# A nanobody against an NADP-dependent oxidoreductase domain-containing protein

Target sequence: MSTAERLHETDTVRILYGTAWKKERSARLTKLALGEGFRGIDTANQPKHYSESLVGAAVAEFLASGQGSRDDIFLQTKFTHVNGQSATDIPYDPNVPVAQQVDQSFNSSLEHLRTTYIDSYVLHGPSVGGPALGPKDWEVWRVMERLKKEGKVKSLGISNVPPKTLPFPLVAQYYK

Starting nanobody: EVQLVESGGGLVQAGGSLRLSCVASGIDVSDSGMAWYRQPPGNERDWVATIDPLGTEYADSVKGRFTVSRDNAKNTLYLQMNSLEPEDTATYYCWDYGDEIWGQGTLVTVSS

Modelled complex:
């Protein structure tokens, strides 16, 4: 099997440790997952359901221990529209244009995760309905593309719908 | 633990009005954004209206006819539908962006 074939197969079998709903336990559980050999970590800049800064603390501790380097870790985080945020805990200025909201949320994620780049940046659900993205979603996506072009993000993704319960079709895609 | 229950659907003549309700439990309807969607028979679910802390937005097809609102005391999201047209026939769902959960839907049938 060629190196290219192994890399292709590795890209199709990627396991991410999810940190949603872990709250104050996020640091301990992320640290445990890294100790068990997970190298893919999924979080989001959505304080309602994620503790992104605690995930960042656990990753920083892992890197400081010498057990791995930043290149060994696949970090995924997400931009979440105002409608998915708690009104009292929005991690960016909701009164600026959406493009600016994305930049603020992304910089906040870099600070939380203590890194200069993100491996996968995901649009966390569409702002408007259907399987298609609305105008605000396309504004977000264009900023995400710029961040990738600047080398701050390695791949992009979209989470169009929630897990299946009578929903829109879920379209989660990763772009390299 | 989070539940959304829609009601208020029914049969109505074109030009008529209905008010749909979505009663929430396990969440506060004023905390994060909420929306109404509709699924016409044999079609995909379409966005109708959103309310969040910053205001409201409407699909072009319903602007000026539909109004979304919240009653925090009753923990309820509303959709006031006026000047109904046969094309508004659909199952209407409420959606909570924050917890990513749907209601079970309420059927609206608009007769010509």
């Amino acid at each position: 099997m060629s190196t290219a074939e192994r890399l292709h197969e590795t890209d199709t079998v990627r396991i991410l440790y999810g940190t949603a709903w872990k709250k104050e336990r996020s640091a301990r559980l992320t640290k445990l997952a890294l100790g068990e050999g997970f190298r893919g970590i999924d979080t989001a800049n959505q304080p309602k359901h994620y503790s992104e800064s605690l995930v960042g603390a656990a990753v920083a501790e892992f890197l400081a221990s010498g057990q791995g380097s930043r290149d060994d870790i696949f970090l995924q985080t997400k931009f979440t529209h105002v409608n998915g945020q708690s009104a009292t805990d929005i991690p960016y200025d909701p009164n600026v244009p959406v493009a600016q909201q994305v930049d603020q949320s992304f910089n906040s994620s870099l600070e939380h995760l203590r890194t200069t780049y993100i491996d996968s940046y995901v649009l966390h659900g569409p702002s408007v309905g259907g399987p298609a993205l609305g105008p605000k979603d396309w504004e977000v996506w264009r900023v995400m593309e710029r961040l990738k072009k600047e080398g701050k993000v390695k791949s992009l993704g979209i989470s169009n719908v929630p897990p299946k319960t009578l929903p829109f079709p879920l379209v989660a895609q990763y772009y390299k | 633990e989070v539940q959304l229950v829609e009601s208020g659907g029914g049969l109505v003549q074109a030009g008529g009005s209905l008010r749909l309700s979505c009663v929430a439990s396990g969440i506060d309807v004023s905390d994060s954004g909420m929306a109404w969607y509709r699924q016409p028979p044999g079609n995909e679910r379409d966005w109708v209206a959103t309310i969040d802390p910053l205001g409201t937005e409407y699909a072009d097809s319903v602007k000026g006819r539909f109004t979304v609102s919240r009653d925090n005391a009753k923990n309820t999201l509303y959709l006031q539908m006026n000047s109904l047209e046969p094309e508004d026939t659909a199952t209407y769902y409420c959606w909570d962006y924050g917890d990513e959960i749907w209601g079970q839907g309420t059927l609206v049938t608009v007769s010509s």

The site on this oxidoreductase domain-containing protein consists mostly of loops. The nanobody's first recognition loop, CDR1, meets target Lys48 and the Asn83–Ala87 stretch. CDR2 covers target Val82 and Pro94, while CDR3 reaches target His49, Asn83 and His124. Both chains are numbered sequentially, without an antibody scheme.

All structures and mutation effects here are computed rather than measured. Each trial is compared with the template, the best design so far.

## 1. L54G

Leu54 in CDR2 rests against target Val82 and Pro94. Replacing it with glycine is expected to hurt, and the template stays. The variant cannot be placed reliably on the target, but the loss of a nonpolar side chain from a hydrophobic patch is a plausible cause.

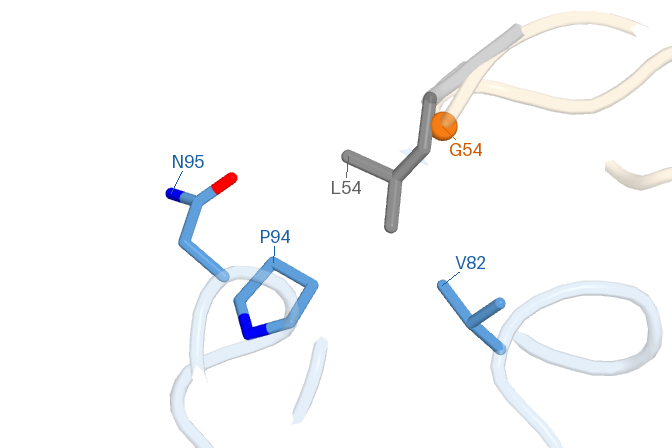
L54G, with the old side chain gray, the new residue orange, and target Val82, Pro94 and Asn95 blue. Only one of the repeated predictions is pictured each time, with dashes for its possible hydrogen bonds; the text counts only contacts that most of the models share.

## 2. E100R

Glu100 in CDR3 hydrogen-bonds to target His124. With arginine here, the nanobody is a better predicted binder and becomes the template. Arg100 bonds to the backbone of target His124 and lies against both that residue and target Asn160. Its long chain, tipped with hydrogen-bond donors, probably suits these strands better than a carboxylate.

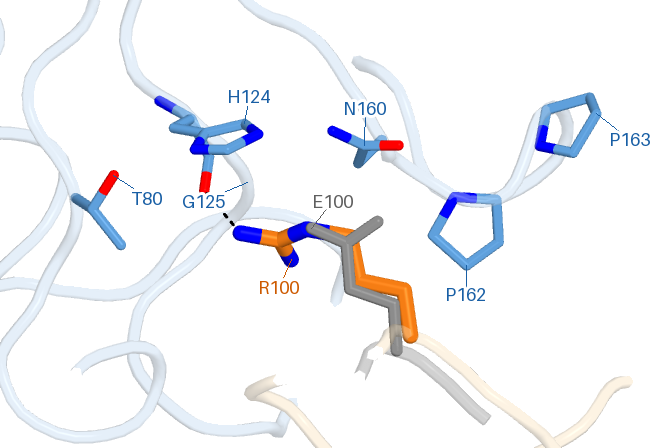
E100R beside target His124, Gly125 and Asn160.

## 3. G33Y

Gly33 in CDR1 shares a backbone-to-backbone hydrogen bond with target Asn83. Tyrosine is predicted to diminish binding sharply and is dropped. No dependable arrangement emerges; where two backbones approach so closely, there may be no room for a ring.

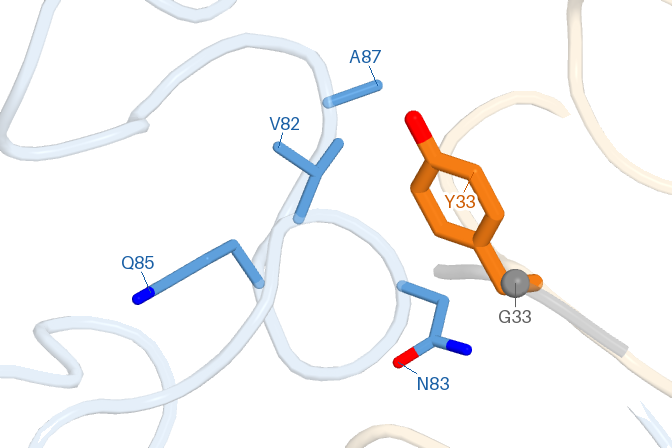
G33Y with target Val82, Asn83, Gln85 and Ala87.

## 4. G33S

The same glycine, paired with target Asn83, now becomes serine. This is expected to hurt, so glycine remains. Ser33 touches target Asn83 without the backbone bond, the nanobody shifts, and its Asp31 loses a salt bridge to target Lys48. Even a small side chain seems to disturb the close fit.

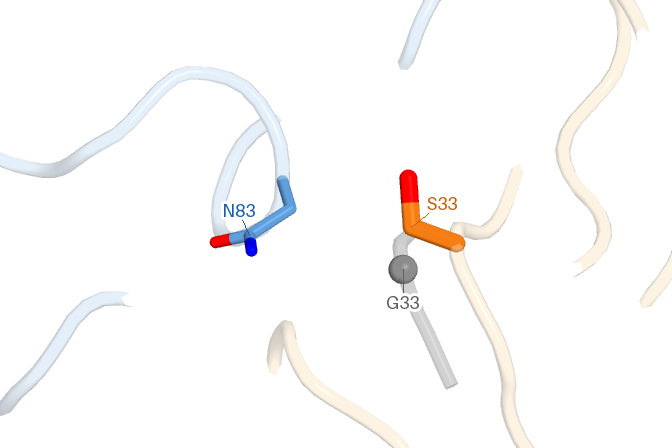
G33S beside target Asn83.

## 5. P53I/L54V

In CDR2, Pro53 touches target Ala87, and Leu54 covers target Val82 and Pro94. Changing them to isoleucine and valine is predicted to boost binding, and both mutations enter the template. Ile53 spans target Val82, Ala87, Ile90 and Pro94, while Val54 contacts target Val82. Fuller coverage of the hydrophobic patch probably explains the gain, which belongs to the pair.

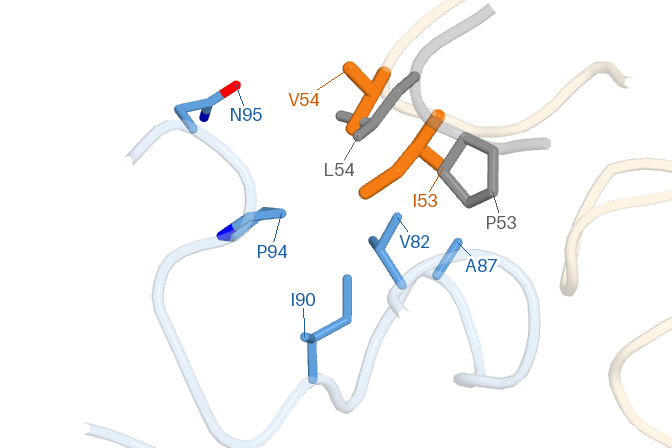
P53I/L54V with target Val82, Ala87, Ile90 and Pro94.

## 6. D52Q/Y97E

Asp52 in CDR2 and Tyr97 in CDR3 both lie against target Asn83, and the tyrosine also bonds to the backbone of target Ser127. The double mutant is a much poorer predicted binder and is set aside. Both new residues still touch target Asn83, but the bond to target Ser127 disappears. Losing the ring, adding charge at 97 and lengthening residue 52 could each contribute.

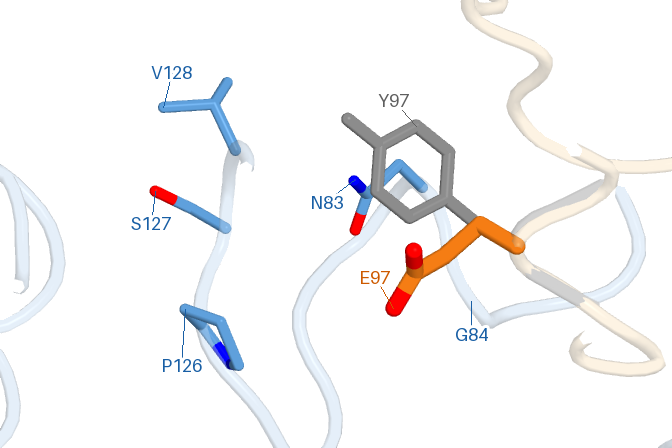
Y97E with target Asn83, Ser127 and Val128.

## 7. Y97T

Tyr97, which links target Asn83 and Ser127, now changes alone. Threonine is expected to hurt, and the template keeps tyrosine. Thr97 retains contact with target Asn83 but makes no bond to target Ser127, suggesting that the aromatic side chain is better shaped to span the two.

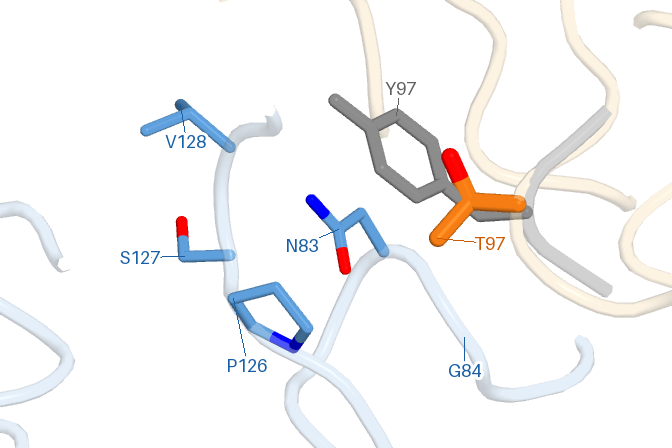
Y97T with target Asn83, Ser127 and Val128.

## 8. D31Y/Y97R

Asp31 in CDR1 forms a salt bridge with target Lys48 and hydrogen bonds with target Ser86 and Ala87. It becomes tyrosine, while Tyr97, beside target Asn83 and Ser127, becomes arginine. The pair is predicted to diminish binding greatly and is discarded. The modelled complex is too uncertain to interpret, though disrupting two anchoring points at once is a likely cause.

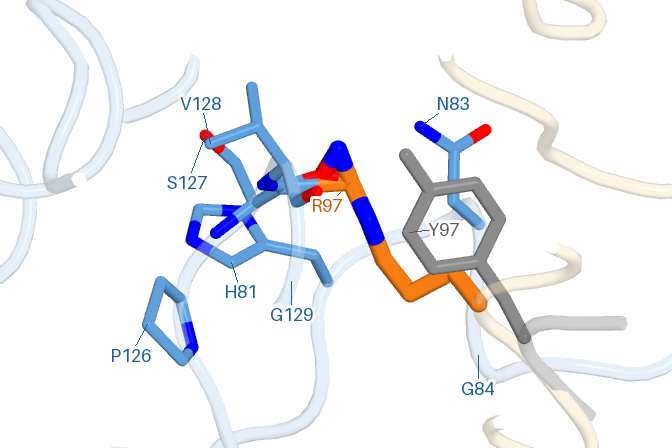
Y97R near target Asn83, Ser127 and Val128.

## 9. D52E

Asp52, lying against target Asn83, is lengthened by one methylene group. This change is expected to hurt badly and is not kept. Glu52 gains a salt bridge to target Lys136 but leaves target Asn83. Since the charge is unchanged, length appears to be the problem, and the new ion pair does not compensate.

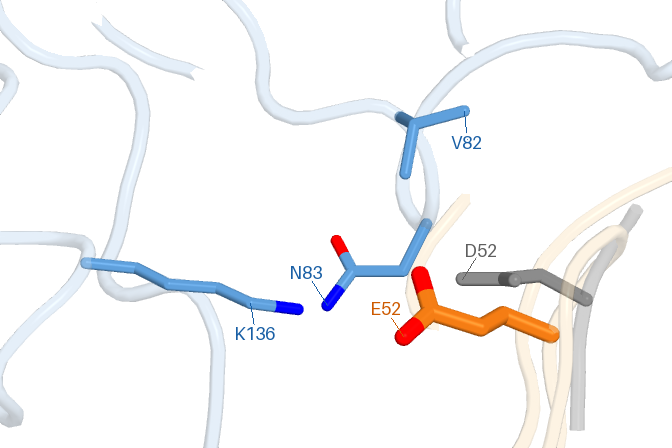
D52E with target Val82, Asn83 and Lys136.

## 10. G33A/D52R

Gly33 bonds to the backbone of target Asn83, and Asp52 rests on the same residue. Substituting alanine and arginine gives a far poorer predicted binder, leaving the template unchanged. No trustworthy placement is found. Crowding around target Asn83 would fit earlier results at both positions, but the two effects cannot be separated.

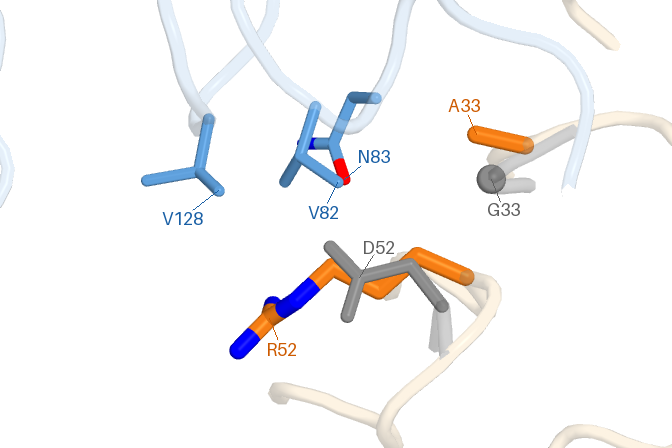
G33A/D52R with target Val82, Asn83 and Val128.

## 11. G33S/R100E

Serine replaces Gly33, the backbone partner of target Asn83, while Arg100, against target His124 and Asn160, reverts to glutamate. Together they are predicted to diminish binding severely, and neither is retained. The new contacts are uncertain, but each residue was disfavored in an earlier single comparison, so their costs probably combine.

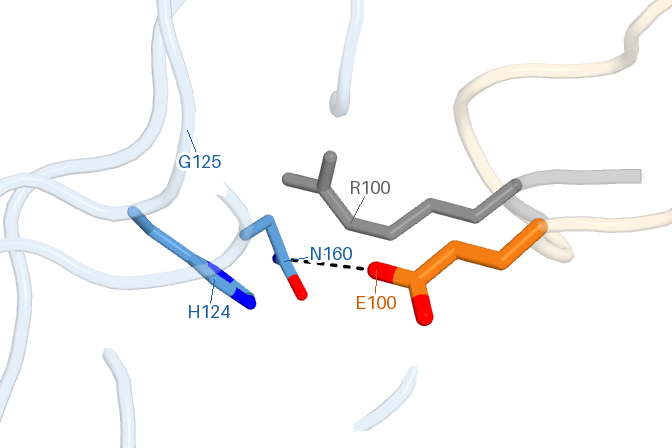
R100E beside target His124, Gly125 and Asn160.

## 12. S32N/D52N

Ser32 in CDR1 bonds to the backbone of target Gln85, and Asp52 touches target Asn83. Asparagine at both positions is expected to help, and this design becomes the template. Asn32 hydrogen-bonds to target Lys48 and Asn52 to target Asn83, while binder Asp99 gains a salt bridge to that lysine. The amide at 52 keeps aspartate's length and adds a donor, which may suit its partner, although neither mutation is tested alone.

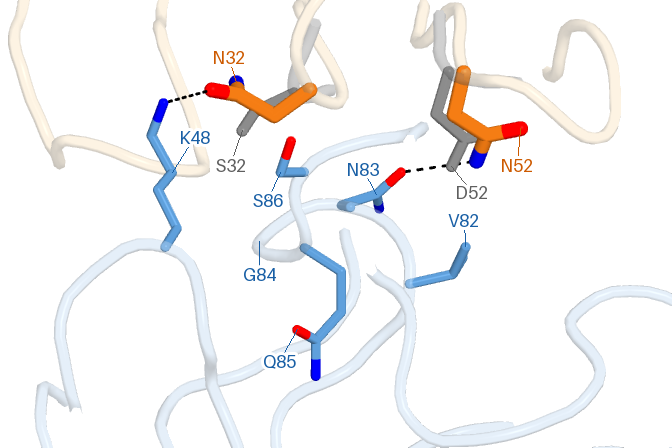
S32N/D52N with target Lys48, Asn83 and Gln85.

## 13. V54L/D99S

In the current template, Val54 touches target Pro94, and Asp99 in CDR3 engages target Lys48 and His49. Leucine and serine at these positions make a much poorer predicted binder, which is passed over. Leu54 still meets target Pro94, whereas Ser99 finds no lasting partner. The lost salt bridge and hydrogen bond offer a likely explanation, though a cost from leucine cannot be excluded.

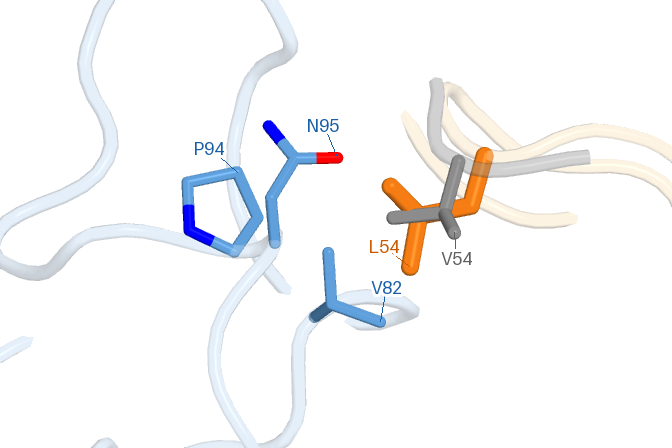
V54L with target Val82, Pro94 and Asn95.

## 14. I27N/D31N

Ile27 in CDR1 only grazes target Lys48, whereas Asp31 pairs with its charge and bonds to target Ser86 and Ala87. Two asparagines here are expected to hurt considerably, so the template stands. Asn27 makes no stable contact, and Asn31 merely rests on target Ala87. Target Lys48 loses its salt bridges to binder positions 31 and 99. This suggests that the charge at 31 matters, though replacing Ile27 might also unsettle the loop.

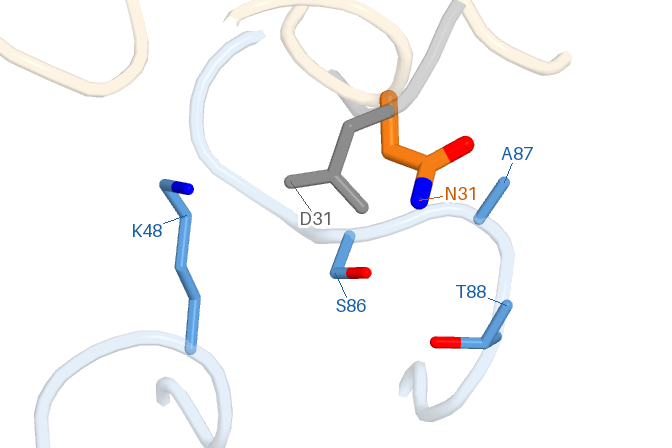
D31N with target Lys48, Ser86 and Ala87.

## 15. I27M/N32Y

Ile27 sits at the fringe of target Lys48, to which binder Asn32 hydrogen-bonds. Introducing methionine and tyrosine is predicted to diminish binding strongly, and both are dropped. Met27 has no consistent partner. Tyr32 lies against target Lys48 and Gly84–Ser86 and bonds to target His49, but binder Asp99 loses both its polar links. The ring may displace interactions worth more than those it adds.

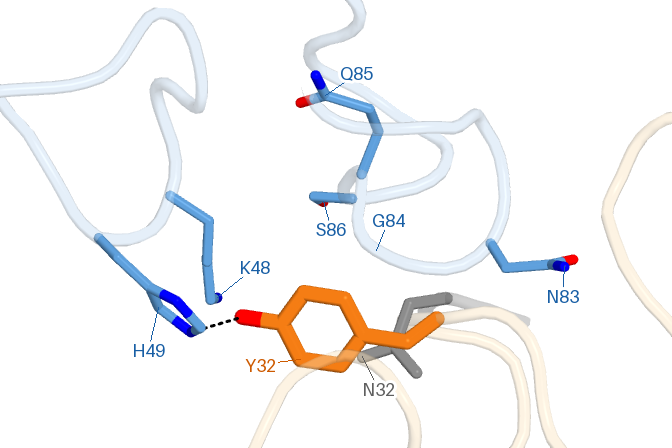
N32Y with target Lys48, His49, Gly84, Gln85 and Ser86.

## 16. G98E/R100Q

In CDR3, the Gly98 backbone bonds to target His49, and Arg100 meets target His124 and Asn160. With glutamate and glutamine, the design is a poorer predicted binder and is not adopted. Glu98 engages target Lys48 and His49, and Gln100 bonds to the backbone of target Pro126. The nanobody shifts, however, and target Lys48 loses its salt bridge to binder Asp31 and its bond to binder Asn32. The added acid may compete for an occupied lysine, and losing arginine may add to the cost.

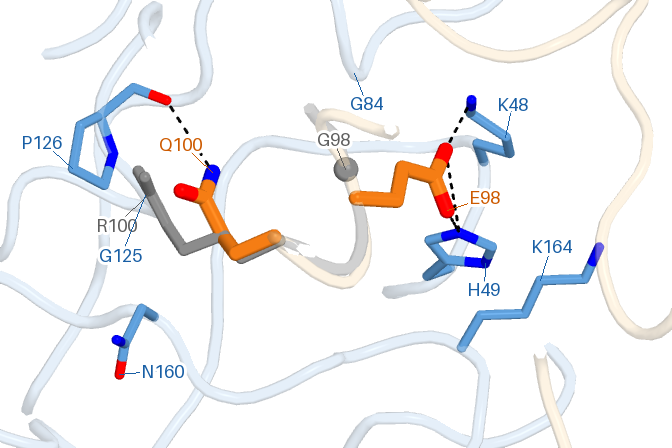
G98E/R100Q, with the old binder overlaid on the new pose, near target Lys48, His49, Pro126 and Asn160.

## What the target asks of a binder

The best design comes from trial 12 and carries S32N/D52N/P53I/L54V/E100R. It is a far better predicted binder than the starting nanobody, with a confidently modelled interface.

Final sequence: EVQLVESGGGLVQAGGSLRLSCVASGIDVSDNGMAWYRQPPGNERDWVATINIVGTEYADSVKGRFTVSRDNAKNTLYLQMNSLEPEDTATYYCWDYGDRIWGQGTLVTVSS

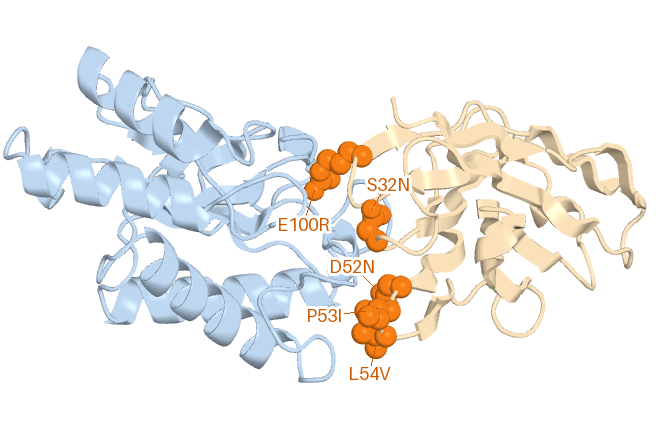
The final complex, with the target pale blue, the binder pale orange, and side chains that differ from the start as orange spheres.

Around target Lys48 and His49, the predictions favor a polar network made of binder aspartates at 31 and 99, a small amide at 32 and the backbone of Gly98. At target Asn83 they favor a close fit, with glycine at binder position 33, a short polar residue such as asparagine at 52, and tyrosine at 97. Branched nonpolar side chains at 53 and 54 suit the patch around target Ala87 and Pro94, and arginine at 100 suits target His124 and Asn160. The untested binder residues Tyr37, Trp47 and Glu57 complete the interface at target Gly130, Val128 and Lys136, respectively.

The predictions disfavor adding a side chain at 33, lengthening residue 52, stripping residue 54 to glycine or replacing Tyr97. Designs that remove either aspartate or crowd their network also fare poorly, although that evidence comes from paired mutations. New salt bridges and broader contacts appear to offer little here when they displace the interactions already holding the loops in place.